The target is a protein from Bacillota that contains a HicB-like antitoxin domain, and the sequence used here may cover only one domain of it.

Target sequence: MKTLSDYMKMNYRMEIVEDAEEGGFVVSFPELSGCLTCGDTKEKAIVNAIDAKRAWFEAALEAGMEINIPGAPSKDI

Starting nanobody (VHH) sequence: EVKLVESGGGLVQPGGSLRLSCAASGSSFGLNVMGWYRQTPGKQRDLVADITLLRKTNYGDSVKGRFTISRDNTKNTVYLQMNSLKPEDTAVYYCYGQLFPFLEYWGQGTQVTVSS

Computed backbone of the complex, before any changes:
């Protein structure tokens, strides 16, 4: 059984995109559905994204949701 | 835990304006979707407007052209500018937030009353 700590150690892909219209940055984890946030600097956006990732796992574990393993192929690949 | 705190409701005459605000607390990061629903007694909550983190907006048909939603991502705050108010806009307005697709939050509601 995997815990919050176990998932936080896994290497999920992070994407950072500059918001040219309003300024600032949007950070997402594409492998984690709907896990994204923003910040007014790259450093703040990354810190916020790590916090969002932790909150995502906490909510997913409490809800009993399946959590993707990063880069893991299905058994029959 | 995320909490939504509304402000800006009240009594206004027809044709008047109000601006609602809702701040999200308990999170150091923005919510994917924020917005407003309204409810009159005996009816379901109806979408008024919502806005995504990337500022994509969606409006209920009865408020298009009169209401404008916006958000300040640095303050985790959503605003609703309500212009040309009508008696039919009288309702309790609830702030809505979606942190993740499977995790939604609601405010306590703020009363908006439009009467002569």
């Amino acid at each position: 059984m995997k815990t919050l700590s176990d998932y936080m150690k896994m290497n999920y892909r992070m994407e950072i995109v500059e918001d040219a219209e309003e300024g600032g940055f949007v950070v997402s984890f594409p492998e984690l559905s709907g896990c994204l946030t923003c910040g007014d600097t790259k450093e703040k956006a990354i810190v916020n994204a790590i916090d969002a990732k932790r909150a995502w796992f906490e909510a997913a574990l409490e809800a009993g949701m399946e959590i993707n393993i990063p880069g893991a192929p299905s058994k029959d690949i | 835990e995320v909490k939504l705190v509304e402000s800006g409701g009240g009594l206004v005459q027809p044709g008047g304006s109000l601006r609602l605000s809702c701040a999200a607390s308990g999170s150091s990061f923005g919510l994917n979707v924020m917005g407003w629903y309204r409810q009159t007694p005996g009816k379901q909550r109806d979408l008024v407007a919502d806005i995504t983190l990337l500022r994509k907006t969606n409006y209920g048909d009865s408020v298009k052209g009169r209401f404008t939603i916006s958000r300040d991502n640095t303050k985790n705050t959503v605003y609703l500018q309500m212009n040309s108010l009508k008696p039919e806009d009288t309702a309790v307005y609830y702030c809505y937030g979606q942190l993740f697709p499977f995790l939604e939050y609601w405010g306590q509601g703020t009363q908006v009353t439009v009467s002569s």

Numbering runs sequentially along each chain and follows no antibody scheme. The site on the target combines a helical face (N48, D51, A52, A55, W56, A59, A60), strand residues (D19, V26, L36, T37, C38) and loop residues (E21, E22, S33, G34, M65). The starting binder meets the helix and G34 with CDR1 and CDR3, and the strands and E22 with CDR2. All structures and effects on binding described here are computed, and none has been checked by experiment.

## Design 1: N32→S/L54→D

The pair N32→S/L54→D, in CDR1 and CDR2, is predicted to be harmless, performing about as well as the start. Binder N32 hydrogen-bonds to the backbone of target G34, whereas the shorter serine simply rests against that residue. Aspartate at binder position 54 gives up most of leucine's contact with target V26, which the neighboring binder L53 picks up. Binder R55 also reaches target E21, while framework D72 comes near the like charge of target E22. These gains and losses may cancel, and the starting design stays.

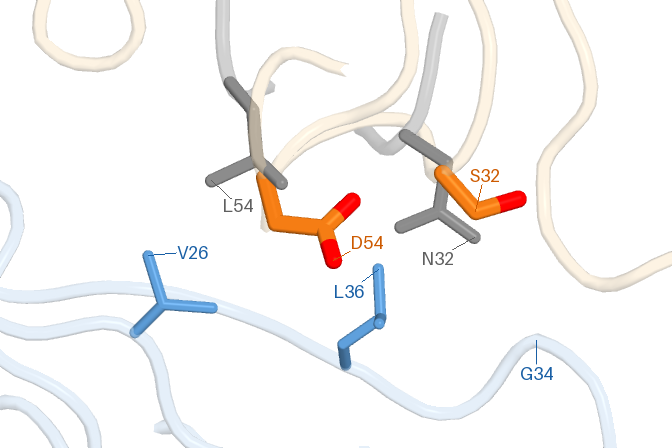
N32→S/L54→D beside target V26, G34 and L36, with old side chains in gray, new ones in orange and target residues in blue. Here and below, any dashes link polar atoms that lie close in one sampled model; only those that persist from model to model count as bonds in the text.

## Design 2: F29→S

In CDR1, F29→S is also predicted to be harmless. The binder's phenylalanine lies along N48, D51, A52 and A55 of the target helix, while serine only grazes target T37, N48 and A52. The contacts do not explain why losing so much surface costs so little. With nothing gained, F29 remains.

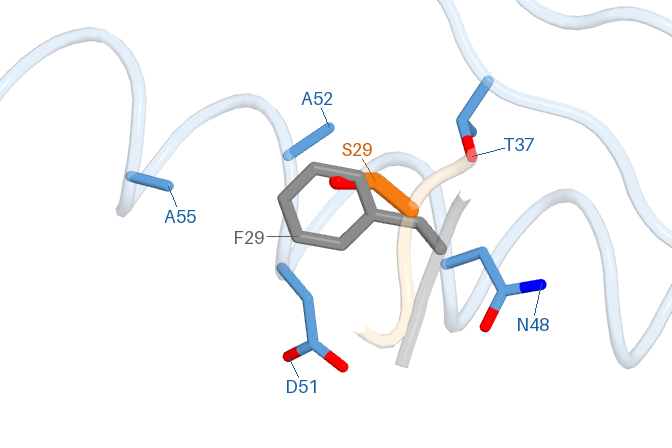
F29→S with target T37, N48, D51, A52 and A55.

## Design 3: L54→M

The CDR2 substitution L54→M is predicted to be harmless but no improvement, so it is not kept. Methionine rests against target V26 just as leucine does, as might be expected for two nonpolar side chains of similar size.

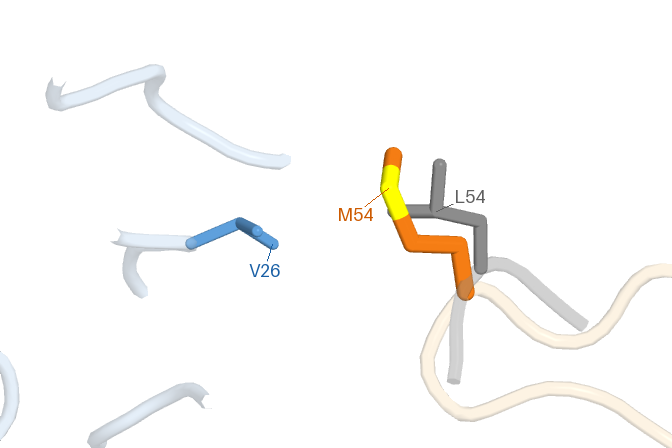
L54→M next to target V26.

## Design 4: N32→S/P101→D

Combining changes in CDR1 and CDR3, N32→S/P101→D is predicted to be strongly helpful. Binder P101 only leans on target G34. Aspartate fits against both S33 and G34 of that target loop, hydrogen-bonding to S33 and to the G34 backbone. A carboxylate suits such a loop because it can accept hydrogen bonds, which a proline ring cannot. Binder S32 loses the asparagine's bond to target G34 and only brushes G34 and L36.

Elsewhere, backbone hydrogen bonds appear between binder S28 and target N48 and between binder F29 and target T37, and binder R55 meets target E21. Since N32→S brings no net gain in design 1, D101 is the likelier source of the benefit, although neither substitution is tested alone. Both are carried forward in what is now the best design so far.

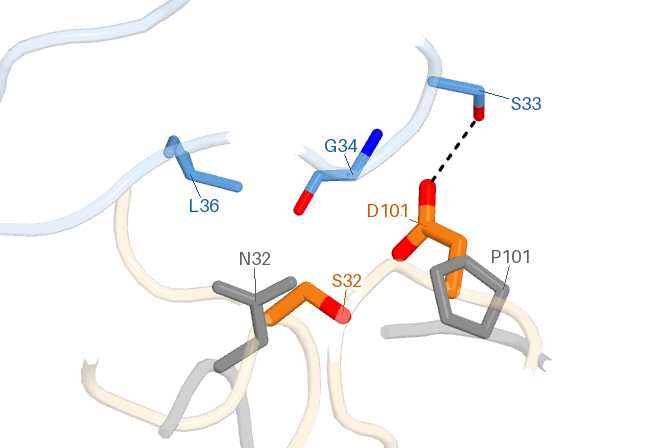
N32→S/P101→D with target S33, G34 and L36.

## Design 5: Q98→R/F100→M

Two CDR3 substitutions, Q98→R/F100→M, are predicted to be very harmful and are not kept. Neither residue at binder position 98 makes lasting contact with the target. Methionine at 100 still touches target A55 and W56, but the binder's CDR1 loses its backbone hydrogen bonds with target N48 and T37. A flexible chain may brace against tryptophan less well than a flat ring does, or arginine may disturb CDR3. This design cannot separate the two.

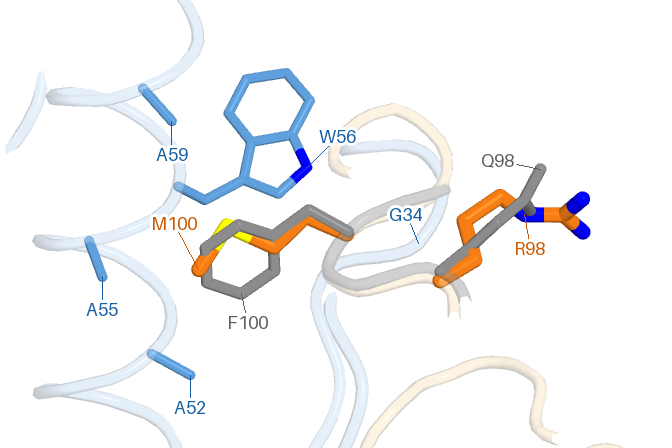
Q98→R/F100→M with target G34, A52, A55, W56 and A59.

## Design 6: S32→H/F100→L

S32→H/F100→L is predicted to be severely harmful relative to the best design so far, which stands. The binder can no longer be placed reliably on the target, so there are no new contacts to interpret. Histidine may crowd the space beside target G34 and L36, and leucine may be a poor replacement for the ring against target A55 and W56.

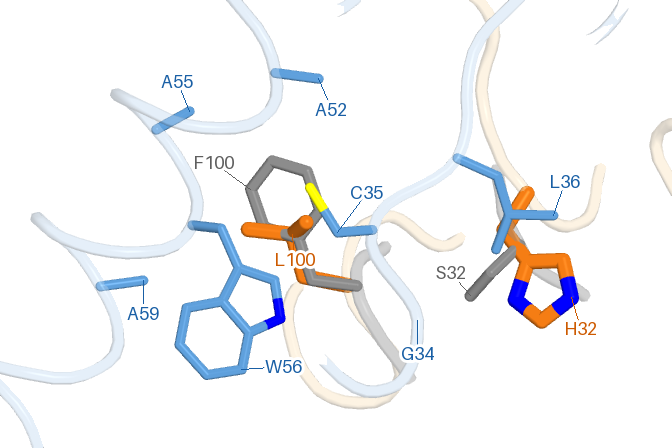
S32→H/F100→L with target G34, C35, L36, A52, A55, W56 and A59.

## Design 7: F29→Y/F100→Y

Adding a hydroxyl to two binder rings, F29→Y/F100→Y, is predicted to be harmful. Y29 still covers target D51, A52 and A55 and gains a hydrogen bond to D51, while Y100 extends from target A55 and W56 to A59. However, the backbone bonds with target T37 and N48 disappear, as does the close contact of binder R55 with target E22. Making room for the hydroxyls may cost more than the new contacts repay. Both phenylalanines stay.

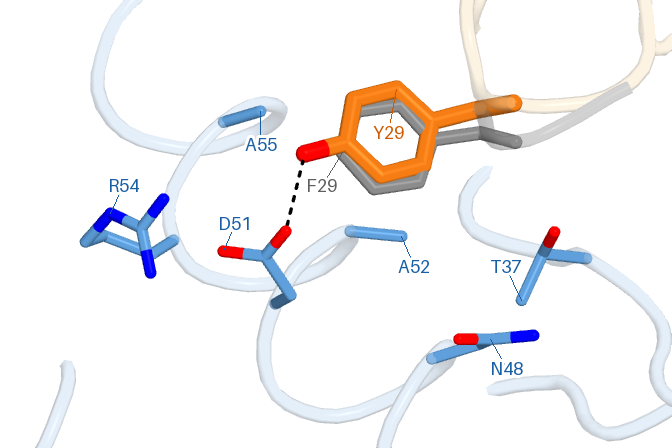
F29→Y with target T37, N48, D51, A52, R54 and A55.

## Design 8: D101→E/F102→K

In CDR3, D101→E/F102→K is predicted to be highly harmful and is dropped. No dependable bound arrangement emerges, so only the old contacts offer clues. Binder F102 occupies a nonpolar patch formed by target W56, A59, A60 and M65, an unlikely home for a charged lysine. Glutamate keeps the charge at binder position 101, but its extra carbon may misalign the hydrogen bonds to target S33 and G34. Either change could be responsible.

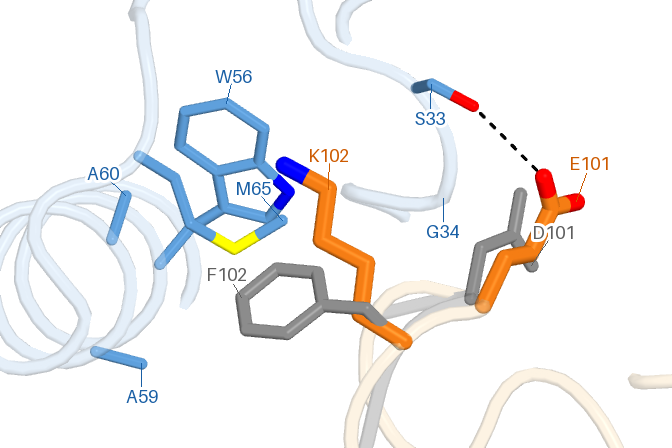
D101→E/F102→K with target S33, G34, W56, A59, A60 and M65.

## Design 9: F29→L/S32→Y

The CDR1 pair F29→L/S32→Y is predicted to be very harmful and is not adopted. Neither new side chain stays in touch with the target, so the phenylalanine's cover of target D51, A52 and A55 is lost, along with the backbone bonds with T37 and N48. Binder F100 gains a contact with target C35. One possibility is that tyrosine, far bulkier than serine, pushes CDR1 away, although leucine may also fit the helix poorly.

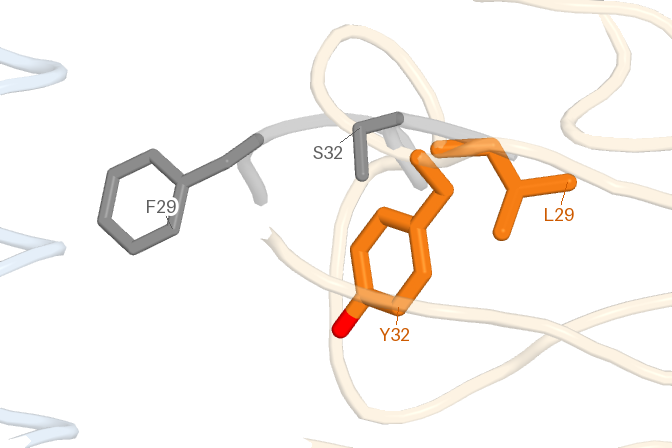
F29→L/S32→Y with the old binder laid onto the new pose and no target residue close enough to draw.

## Design 10: L54→N

On its own, L54→N in CDR2 is predicted to be helpful, and it joins the best design so far. Binder position 54 moves its contact from target V26 to L36. Binder L53 takes over at V26, and binder S32 settles against target G34. In exchange, the backbone bond between binder S28 and target N48 is lost, as is the close fit of binder R55 against target E22. The gain may come from a better seating of the loops rather than from any particular bond made by the amide.

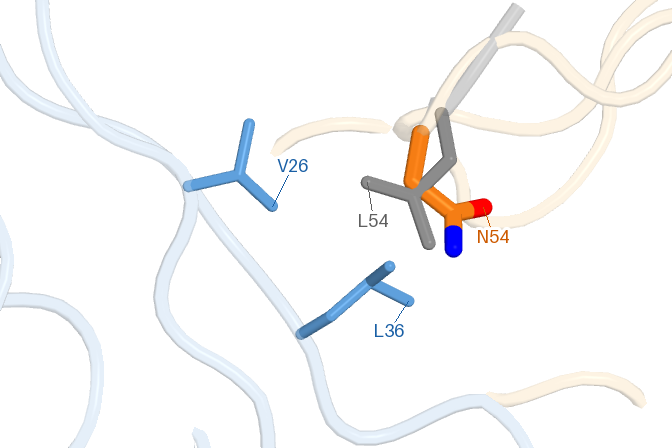
L54→N with target V26 and L36.

## Design 11: F29→I

The single substitution F29→I is predicted to be strongly harmful, so F29 is retained. The ring spans target D51, A52 and A55, whereas isoleucine reaches only A52. Small alanines leave a shallow helical surface, which a broad ring probably covers better than a side chain branched near the backbone. Serine's tolerance in design 2 shows that lost surface is not the whole explanation: the branching itself may be the problem, or the ring may matter more in this altered binder.

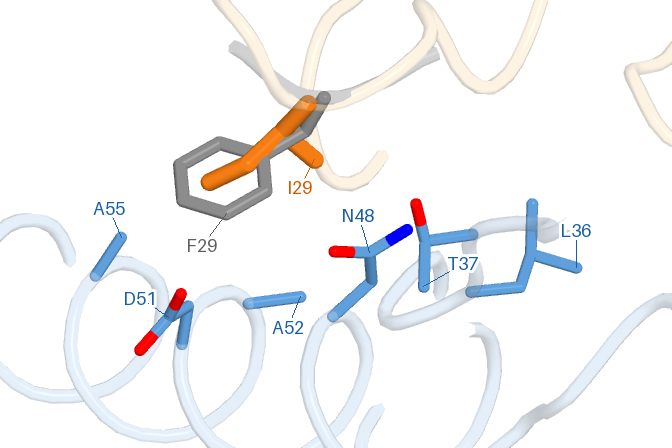
F29→I with target L36, T37, N48, D51, A52 and A55.

## Design 12: G30→P/E104→D

G30→P/E104→D, in CDR1 and CDR3, is predicted to be helpful, and both substitutions enter the best design so far. Binder G30 only skims target L36 and T37, while proline sits against T37 and may also stiffen the loop next to binder F29. Binder N54 loosens its contact with target L36. Position 104 of the binder has no lasting target contact before or after. Proline offers the more visible explanation, but an indirect contribution from D104 cannot be excluded.

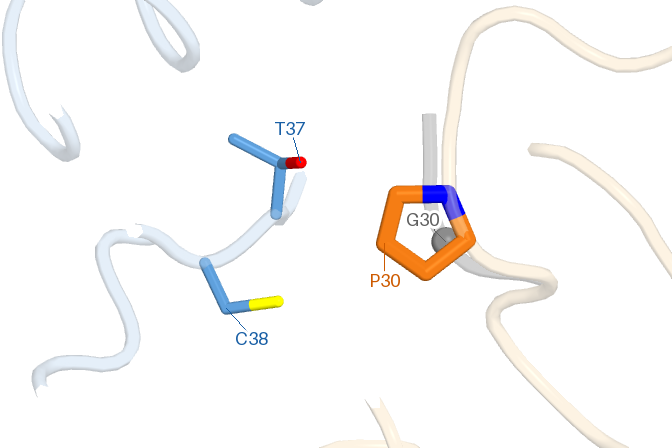
G30→P beside target T37 and C38.

## Design 13: F29→V/L103→D

Together, F29→V/L103→D are predicted to be very harmful, and neither is kept. Valine holds on to target A52 but not D51 or A55. In CDR3, position 103 makes only glancing contact with target A59 as either residue, and binder N54 regains target L36. The resemblance to F29→I suggests that valine is at least partly to blame, though the added charge at 103 may contribute.

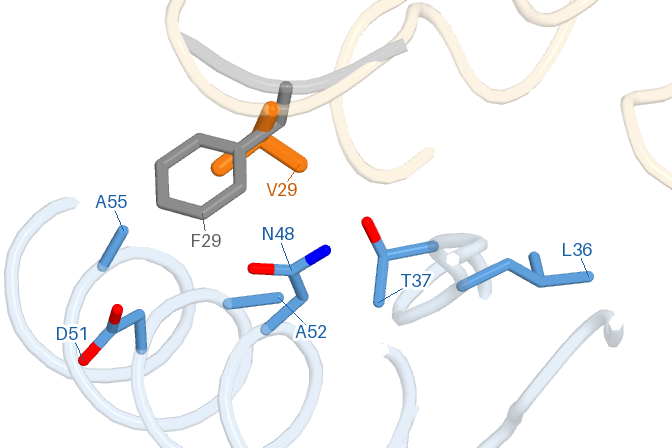
F29→V with target L36, T37, N48, D51, A52 and A55.

## Design 14: F102→V

Shrinking a CDR3 side chain with F102→V is predicted to be harmful. Valine keeps target A59 and M65 but no longer reaches W56 or A60, and a new backbone hydrogen bond between binder F100 and target W56 does not make up the difference. This nonpolar patch appears to reward a side chain large enough to span it, and F102 stays.

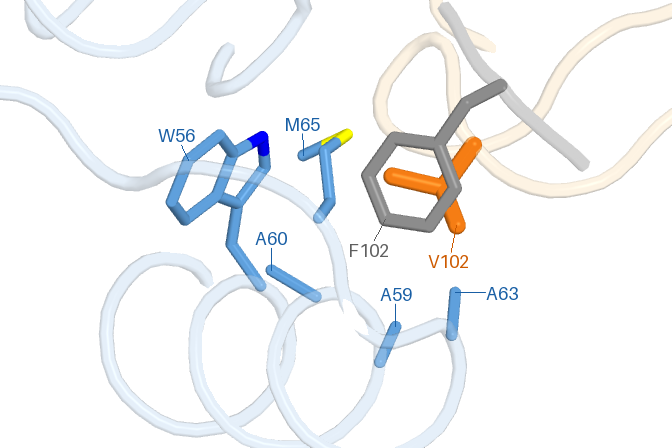
F102→V with target W56, A59, A60, A63 and M65.

## Design 15: N54→D

N54→D is predicted to be harmless, about level with the best design so far, which keeps its asparagine. Aspartate has nearly the same shape and turns a faint contact with target L36 into a closer one. This CDR2 position seems to accept a negative charge without benefiting from it.

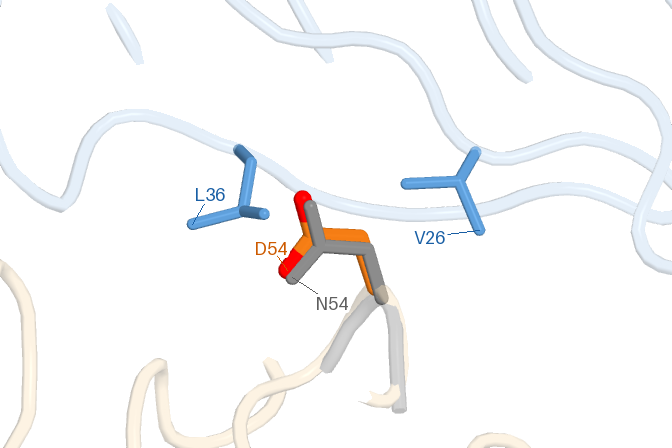
N54→D with target V26 and L36.

## Design 16: P30→R/L53→Q

Placing longer, polar side chains in CDR1 and CDR2, P30→R/L53→Q, is predicted to be severely harmful and is not carried forward. Both original residues rest on target T37. Arginine only brushes target T37 and N48, and glutamine retains just L36. The binder shifts, pulling its F29 off target D51, A52 and A55. In the new position, binder L31 meets target A52, binder F100 meets target C35, and binder K56 forms a salt bridge with target E21. Compact nonpolar contacts around T37 may help keep the binder aligned, but the two substitutions are not tested separately.

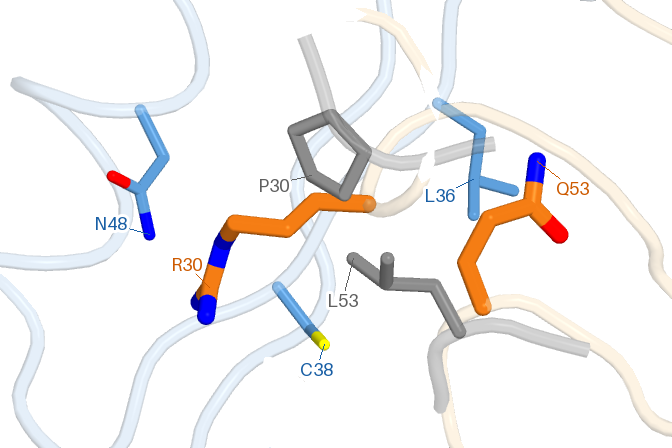
P30→R/L53→Q with target L36, C38 and N48, the old binder laid onto the new pose.

## Design 17: N54→D/F100→V

The combination N54→D/F100→V is predicted to be highly harmful and is set aside. The modeled binder finds no convincing position on the target. Because N54→D alone is predicted to be harmless in the same background, F100→V is the likely cause. Valine is probably too short to replace a ring that stretches across target A55, W56 and A59.

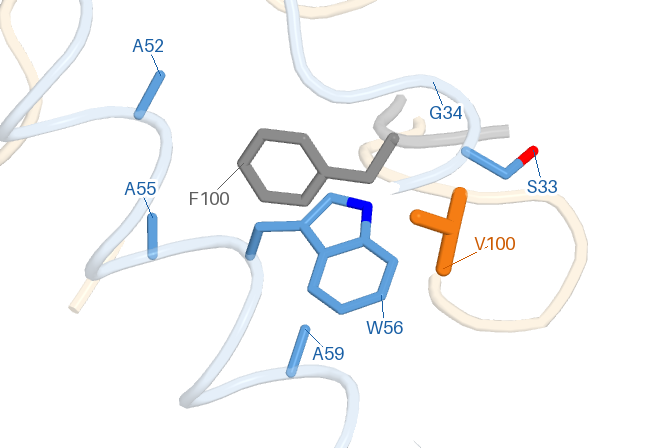
F100→V with target S33, G34, A52, A55, W56 and A59.

## The best design overall

Design 12 is the best overall and is predicted to bind far better than the start. It carries G30→P/N32→S/L54→N/P101→D/E104→D.

Final sequence: EVKLVESGGGLVQPGGSLRLSCAASGSSFPLSVMGWYRQTPGKQRDLVADITLNRKTNYGDSVKGRFTISRDNTKNTVYLQMNSLKPEDTAVYYCYGQLFDFLDYWGQGTQVTVSS

Its interface is modeled with confidence. Alongside the contacts with the target's helix, strands and S33–G34 loop, binder R55 forms salt bridges with target D19 and E22 and lies against E21. The binder's framework also takes part: N73 and T74 hydrogen-bond with target E22, although D72 places a like charge close to it.

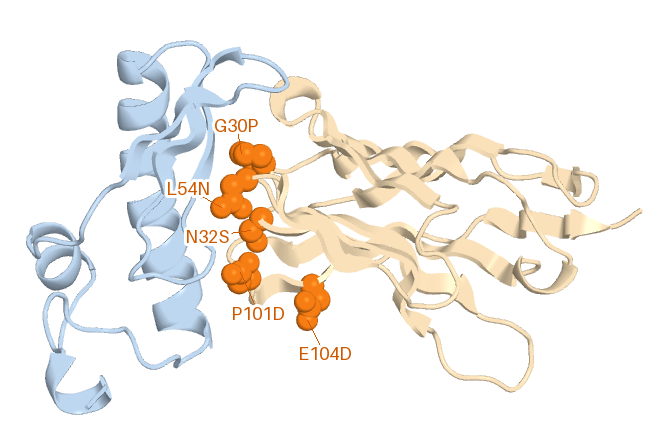
The whole final complex, with the target in pale blue, the binder in pale orange and side chains that differ from the start as orange spheres.

## What this target wants from a binder

The predictions favor phenylalanines at binder positions 29, 100 and 102, laid along the target's alanine-rich helix and around W56. They also favor aspartate at 101, where it hydrogen-bonds to the target's S33–G34 loop, introduced together with a small serine at 32. Against target L36 and T37, the favored binder uses the nonpolar side chains P30 and L53, while its R55 complements the target's acidic residues, though that arginine is never varied. Binder position 54 is comparatively forgiving, with asparagine preferred to leucine and aspartate about as good as asparagine.

The clearest changes to avoid are isoleucine at 29 and valine at 100 or 102, which remain nonpolar but lack the reach of a ring. The only ring replacement predicted to be harmless is serine at 29, and that is in the starting binder. With less certainty, because they come from paired substitutions, the predictions also disfavor tyrosines at 29 and 100, other aliphatic replacements for those rings, bulky residues at 32, glutamate at 101 with lysine at 102, and long polar side chains at 30 and 53.